# Side-chain changes in a nanobody against a molybdopterin dinucleotide-binding domain

The target is a molybdopterin dinucleotide-binding domain-containing protein from the TACK group of archaea. The site of interest consists mostly of loops and strands, mixing hydrophobic and polar residues.

Target sequence: MQQKLNLILLTGRTIDQGVGKESGKGTKLYFESTTICYMDEVDMKAIGLRNNDHILVTSPEGSVVLRAVKHPRGAMPGMIYIPYGPWANSICSTDTTSIGMPSFKGTPVEVKPAPNQPILTLQELLRKEFGR

Starting nanobody: QVQLVESGGGLVQAGGSLRLSCAASRYTFDDYVMAWFRRAPGKEREFVAAIVDEERKTYYADSVKGRFTISRDHAKNTVSLQMNSLRPEDTAVYYCAIFVPEEEGALYLLYPYWGQGTRVTVSA

This is the structural model for those sequences.
């Protein structure tokens, strides 16, 4: 059983994140929808992950604990998808798009199981990123 | 709906080269992720290479770095995989994929769409 995987992270905006500002970014729905990491079932099995297990995702920019969830159509071996948001942004390059529409970003990452490690709240994440 | 057609596969001797091509119908590649995957006999499908976002950031599996090059031709709406210094272990069916955002309940998720594959055989 492998202890970690080297994968390609994809991130991009979802409709709810683009339109969900009326609902507030502090809601439970926003938290649950943006702290997910979608993975292919083959990759999850390779490092002993079950659905909803916690993982540590590490990029050159940093690391973050997220909840691993099987991709509903299960066809992304070697890649993971994290919805756009503060948690994804904490490990992605801050490069802006050249034209006002969001685009997908790719980043090499290391993924390993993170049992018993909590997913940071938004407030905790901001304190970690800005030291407040 | 997206349809992807791979071409350029065939039989080649070790050390040789092949260029695979993938064309999409009814789709422009400008804002999507294109990737190549492969499946050798008896193995799971594995990642080979990807080109991500419009700035053409590229990624490669360790086993192909320095030998394979992914590229995109906007005018022809195609993506290609140049495979040099081929080895017998590169023998596989090669698939191109496009990752498309689709609505899933209250979220968009990235879904892969696959071509039918093109066979590459590298003989010793």
């Amino acid at each position: 059983m492998q202890q970690k995987l080297n994968l390609i992270l994809l991130t991009g905006r979802t409709i709810d994140q683009g339109v969900g500002k009326e609902s507030g970014k502090g809601t439970k729905l926003y938290f649950e929808s943006t702290t997910i990491c979608y993975m292919d079932e083959v990759d999850m099995k390779a490092i002993g992950l079950r659905n909803n297990d916690h993982i540590l995702v590490t990029s050159p920019e940093g690391s973050v604990v997220l909840r691993a969830v099987k991709h509903p159509r299960g066809a992304m071996p070697g890649m993971i998808y994290i919805p756009y948001g503060p948690w994804a942004n904490s490990i992605c390059s801050t490069d802006t798009t050249s034209i006002g529409m969001p685009s997908f970003k790719g980043t090499p990452v290391e993924v390993k199981p993170a049992p018993n490690q909590p997913i940071l709240t938004l407030q905790e994440l901001l304190r970690k990123e800005f030291g407040r | 709906q997206v349809q992807l057609v791979e071409s350029g596969g065939g039989l080649v001797q070790a050390g040789g080269s092949l260029r695979l091509s993938c064309a999409a119908s009814r789709y422009t590649f400008d804002d999507y992720v294109m990737a190549w995957f492969r499946r050798a006999p008896g193995k799971e499908r594995e990642f080979v290479a990807a080109i991500v976002d419009e700035e053409r950031k590229t990624y490669y599996a360790d086993s192909v770095k320095g030998r394979f090059t992914i590229s995109r031709d906007h005018a022809k709406n195609t993506v290609s995989l140049q495979m040099n210094s081929l080895r017998p272990e590169d023998t596989a069916v090669y698939y191109c994929a496009i990752f498309v955002p689709e609505e899933e309940g209250a979220l968009y998720l990235l879904y892969p769409y696959w071509g039918q594959g093109t066979r590459v055989t590298v003989s010793a």

The structures are models, so every effect on binding is computed rather than measured. Numbering is sequential along each chain, with no antibody scheme. All changes are in the binder, and each candidate is compared with the current lead, initially the starting nanobody, which cannot be placed reliably on the target.

## Leu110→Ser

Q: What does a small polar residue do here in CDR3?

A: Leu110→Ser lowers predicted affinity. It removes a hydrophobic side chain, but neither version docks convincingly, so contacts cannot explain the result.

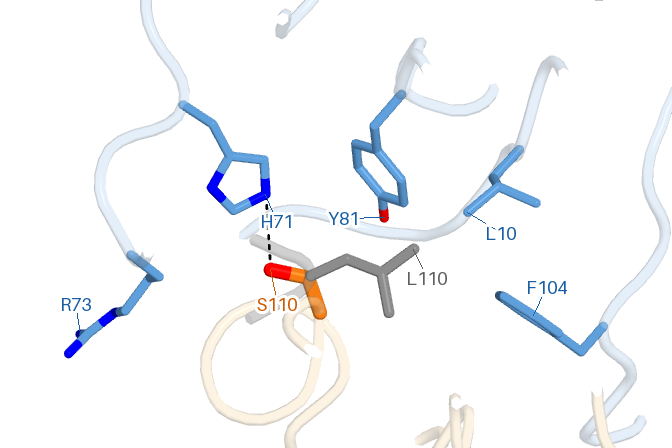
Leu110→Ser, with the old side chain gray, the new one orange, and target residues including Leu10, Tyr81 and Phe104 blue. These views use one predicted model apiece and draw its polar contacts as dashes; a bond that most other predictions lack is treated as absent in the text.

## Glu102→Gln

Q: How does neutralizing this CDR3 acid fare?

A: Glu102→Gln is disfavored by the calculation. Glutamine has a similar shape, which suggests that charge matters, although both poses are uncertain.

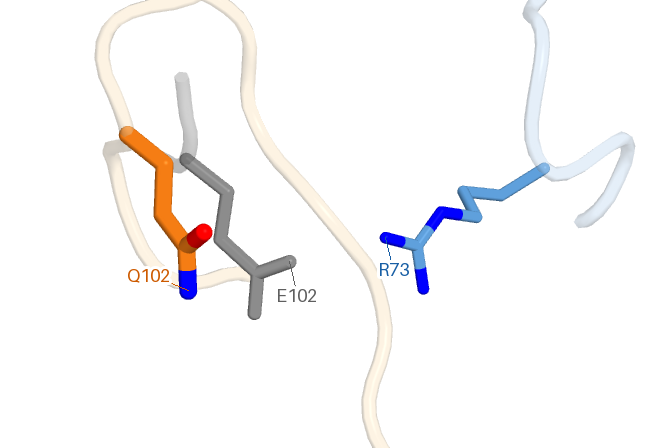
Glu102→Gln beside target Arg73.

## Asp53→Leu/Tyr108→Met

Q: What follows from nonpolar replacements in CDR2 and CDR3?

A: Asp53→Leu/Tyr108→Met gives a poorer predicted binder. There is no dependable pose to interpret, and neither change can be blamed individually.

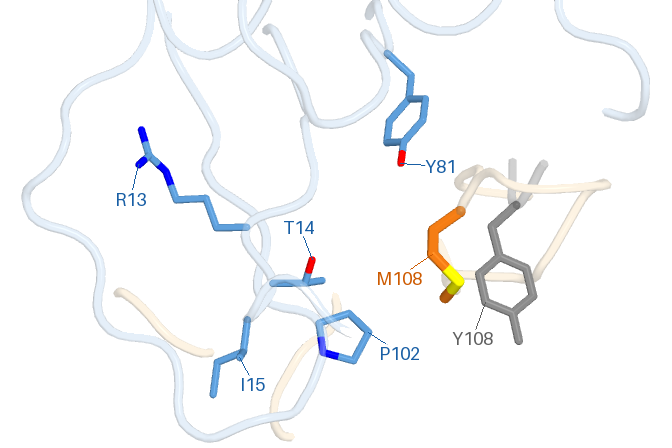
Tyr108→Met with target Arg13, Thr14, Ile15 and Tyr81.

## Glu102→Tyr

Q: Does an aromatic ring suit this CDR3 position?

A: Glu102→Tyr is predicted to be deleterious. Placement remains uncertain, but this second uncharged replacement again suggests a preference for the acid.

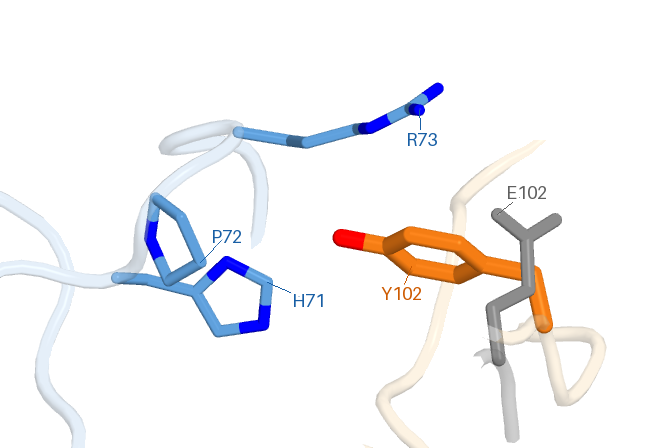
Glu102→Tyr with target His71, Pro72 and Arg73.

## Tyr59→Leu/Tyr111→Phe

Q: What if a CDR2 tyrosine turns aliphatic and a CDR3 tyrosine drops its hydroxyl?

A: Predicted affinity is lower with Tyr59→Leu/Tyr111→Phe. The two effects cannot be separated, and no reliable contacts explain them.

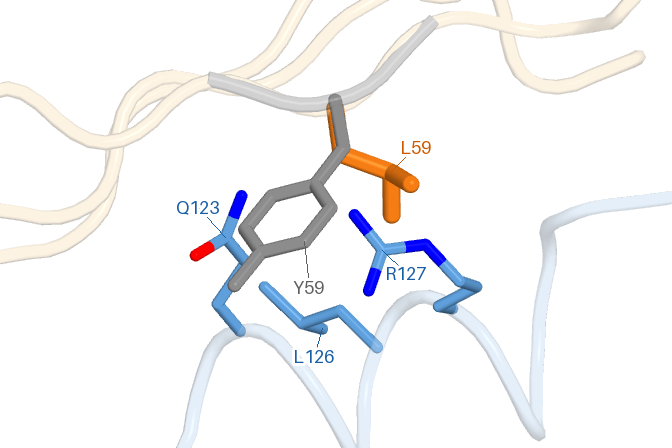
Tyr59→Leu, with the old binder overlaid on the new pose, near target Gln123, Leu126 and Arg127.

## Leu109→Val

Q: How does a shorter hydrophobic residue perform in CDR3?

A: The calculation disfavors Leu109→Val. Valine has less reach, but with the docking unresolved, the cause stays open.

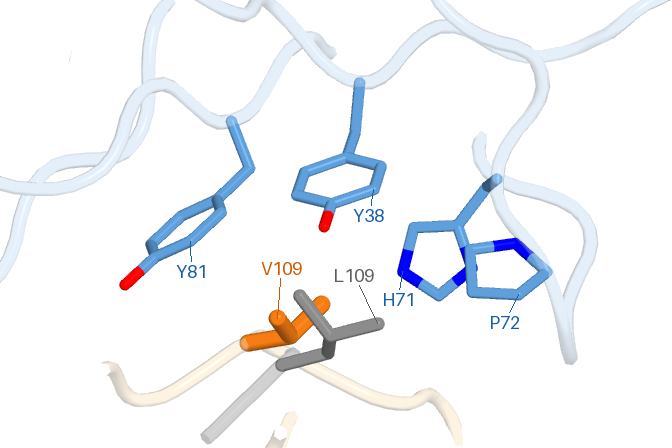
Leu109→Val with target Tyr38, His71, Pro72 and Tyr81.

## Tyr59→Lys

Q: What does a positive charge do here in CDR2?

A: Tyr59→Lys makes a poorer predicted binder. A flexible, charged chain replaces the ring, again without a trustworthy pose. The starting nanobody remains the current lead.

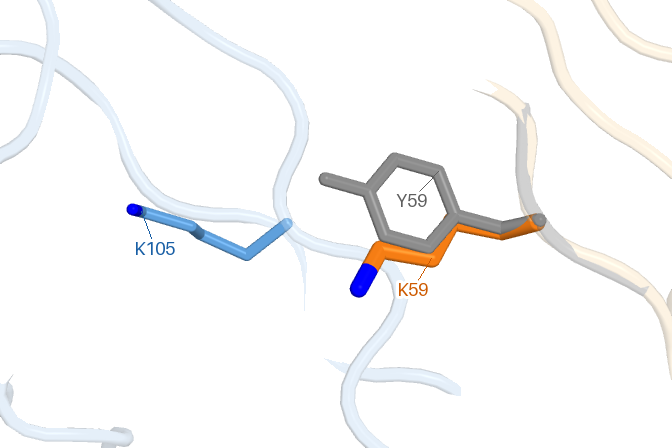
Tyr59→Lys, with the old binder overlaid on the new pose, near target Lys105.

## Pro101→Gln

Q: What happens when this CDR3 proline becomes glutamine?

A: Predicted affinity is higher with Pro101→Gln, and this candidate becomes the current lead. The nanobody now adopts a credible pose, with its Gln101 against target Gly12 and Phe104. Removing proline's backbone constraint may let the loop fit the site.

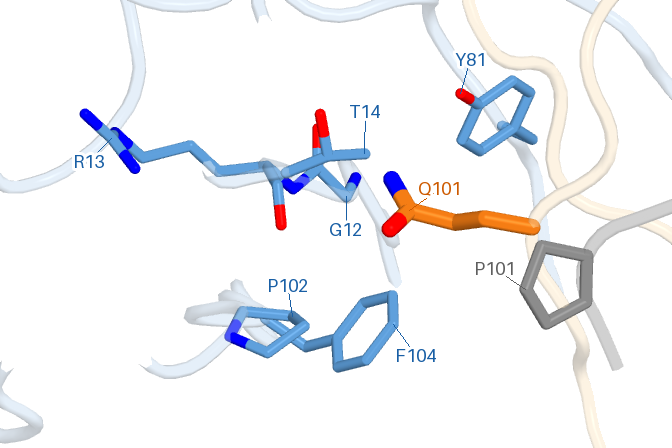
Pro101→Gln with target Gly12, Arg13, Tyr81 and Phe104.

## Tyr111→Thr

Q: How does a smaller hydroxyl-bearing residue fare in CDR3?

A: Tyr111→Thr gives a far better predicted binder and is carried forward. Tyrosine lies against target His71, Pro72 and Arg73, whereas threonine hydrogen-bonds to Arg73.

Elsewhere, binder Glu104 gains a salt bridge to that arginine, and binder Asp31 and Gln101 gain hydrogen bonds to the target's Phe104 backbone and Tyr81, respectively. Binder Leu109 leaves Tyr81. Removing the ring plausibly lets polar partners meet.

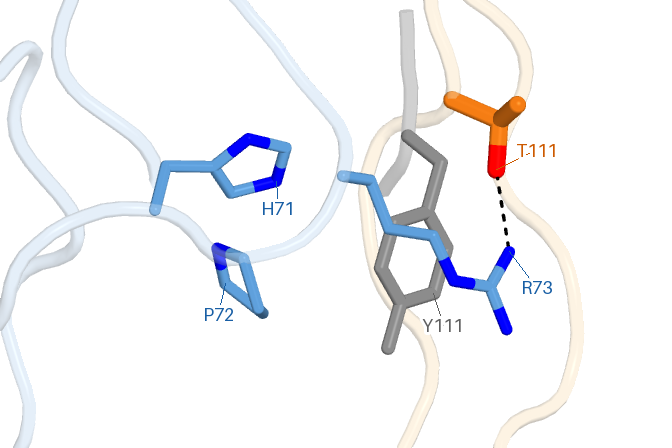
Tyr111→Thr with target His71, Pro72 and Arg73.

## Thr111→Trp

Q: What does a large ring do at the same position?

A: Thr111→Trp is strongly disfavored by the calculation. Tryptophan rests on target Pro72 and Arg73 without threonine's hydrogen bond. Arg73 also loses its salt bridge with binder Glu102 and its packing with binder Leu109. Despite added contacts with target Met76 and Tyr81, bulk here appears to disrupt the network around the arginine.

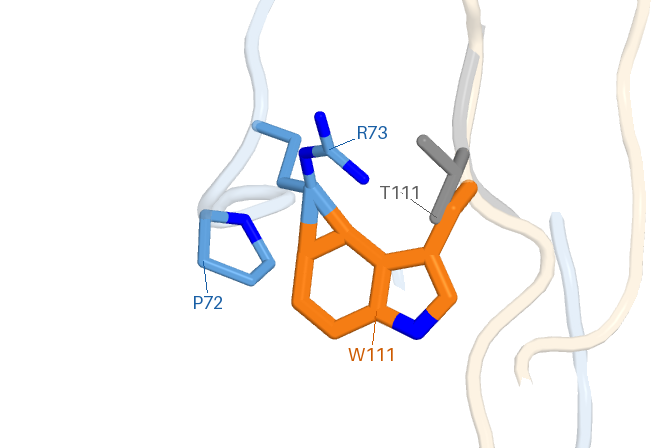
Thr111→Trp with target Pro72 and Arg73.

## Glu104→Tyr/Pro112→Leu

Q: What comes of replacing a CDR3 acid and proline together?

A: Predicted affinity is much lower with Glu104→Tyr/Pro112→Leu. Glutamate forms a salt bridge with target Arg73, which tyrosine only grazes. Leucine trades proline's packing on target Arg73 and Gly74 for contact with Met76 and a backbone-to-backbone hydrogen bond with Arg73. The lost charge pair is a plausible cause, but other contacts shift too, and neither change is tested alone.

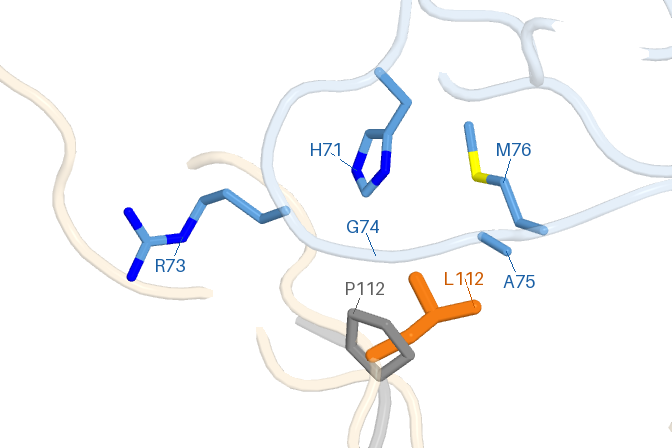
Pro112→Leu with target Arg73, Gly74 and Met76.

## Glu54→Ser/Tyr59→Phe

Q: How does trimming two CDR2 side chains play out?

A: Glu54→Ser/Tyr59→Phe is predicted to be beneficial, and both changes enter the current lead. Serine hydrogen-bonds to the target's Phe104 backbone, whereas glutamate has no consistent partner. Phenylalanine gives up tyrosine's hydrogen bond to the target's Gly106 backbone, but keeps its packing on Ile8 and Gly106 and adds Thr107.

Binder Glu55 and Lys57 now bond to that Gly106 backbone, perhaps compensating, while binder Asp31 loses contact with target Ser103 and Phe104. The credit belongs to the pair.

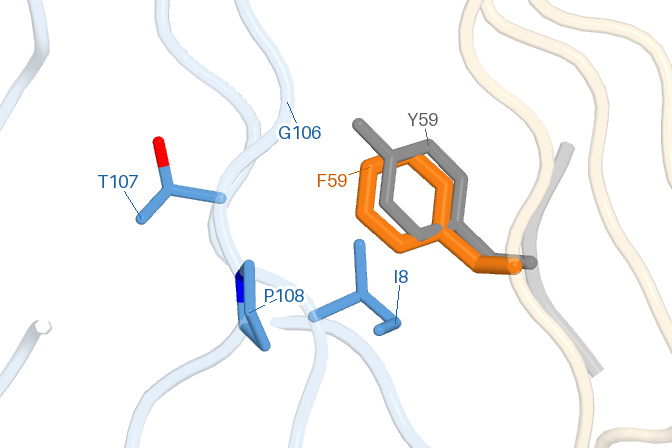
Tyr59→Phe with target Ile8, Gly106 and Thr107.

## Gln101→Asn

Q: Does the length of this CDR3 amide matter?

A: Gln101→Asn is predicted to be neutral, so glutamine stays. Both touch target Phe104. Asparagine exchanges contact with target Gly12 and a hydrogen bond to the Arg13 backbone for one to Tyr81, apparently an even trade.

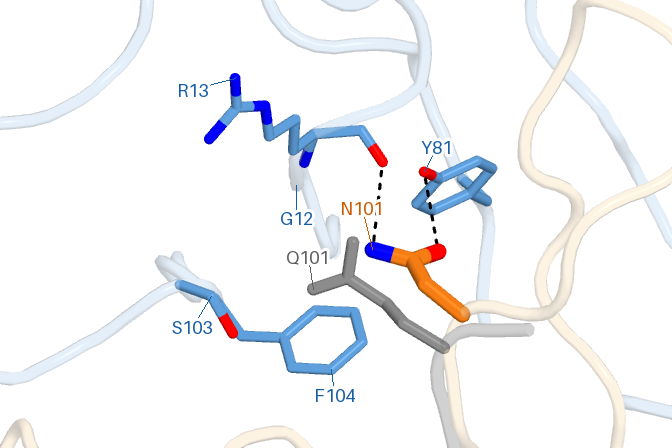
Gln101→Asn with target Gly12, Arg13, Tyr81 and Phe104.

## Ala106→Gly

Q: What does removing a methyl group from CDR3 do?

A: Ala106→Gly leaves predicted affinity about the same and is not kept. Alanine only brushes target Val19 and glycine makes no lasting contact, suggesting a peripheral position.

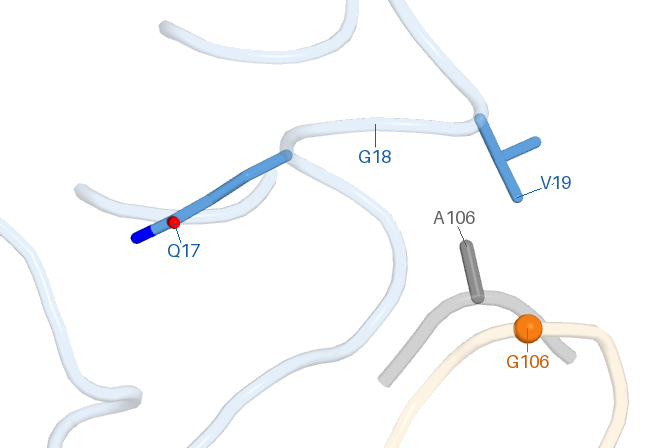
Ala106→Gly with target Gln17, Gly18 and Val19.

## Phe59→Asn

Q: How does a small amide compare with the CDR2 ring?

A: Phe59→Asn yields a poorer predicted binder. Asparagine still touches target Ile8, but no longer Gly106 or Thr107, and binder Ser54 and Glu55 lose their hydrogen bonds to the target backbone. The ring may brace CDR2 against the site.

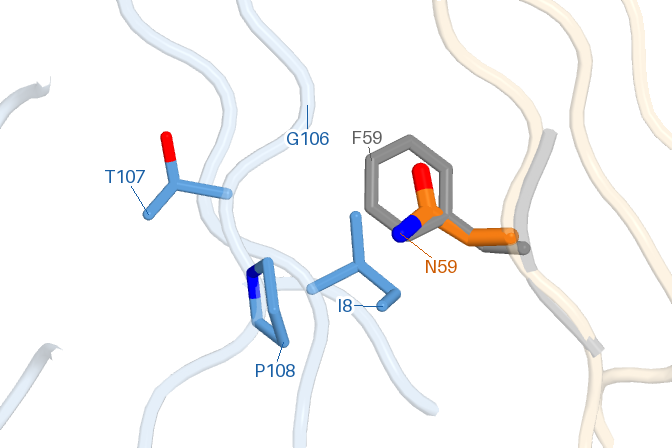
Phe59→Asn with target Ile8, Gly106 and Thr107.

## Glu54→Ser/Tyr59→Phe/Pro101→Gln/Tyr111→Thr

The best candidate overall carries these four changes. It is a far better predicted binder than the start, with moderate confidence in its modeled interface.

Final sequence: QVQLVESGGGLVQAGGSLRLSCAASRYTFDDYVMAWFRRAPGKEREFVAAIVDSERKTFYADSVKGRFTISRDHAKNTVSLQMNSLRPEDTAVYYCAIFVQEEEGALYLLTPYWGQGTRVTVSA

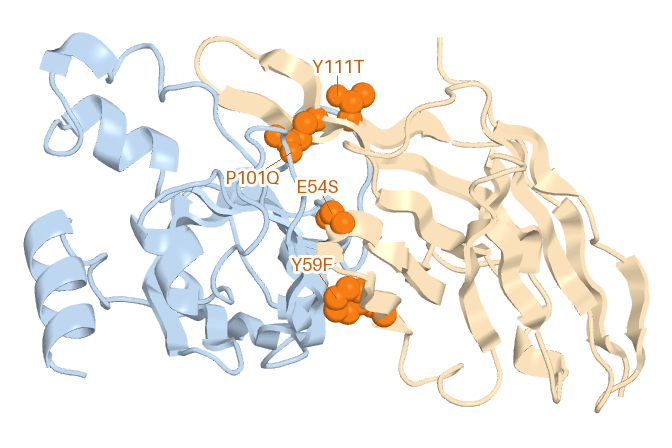
The whole complex, with the target pale blue, the binder pale orange and the changed side chains as orange spheres.

## What this target wants from a binder

The predictions favor surrounding target Arg73 with acids at binder positions 102 and 104 and a small hydrogen-bonding residue at 111. They also favor an amide at 101, against target Phe104, and an aromatic ring at 59, against target Ile8 and Gly106, with phenylalanine there paired with serine at 54.

Hydrophobic packing completes the modeled interface: binder Leu110 meets target Leu10, Tyr81 and Phe104, binder Leu109 meets target Tyr38, and binder Phe37, Phe47 and Phe99, which are never varied, gather around target Met79.

The predictions argue against proline at 101, bulky rings at 111, removing the acids facing Arg73, shrinking the leucines at 109 and 110, and replacing the ring at 59 with lysine or asparagine.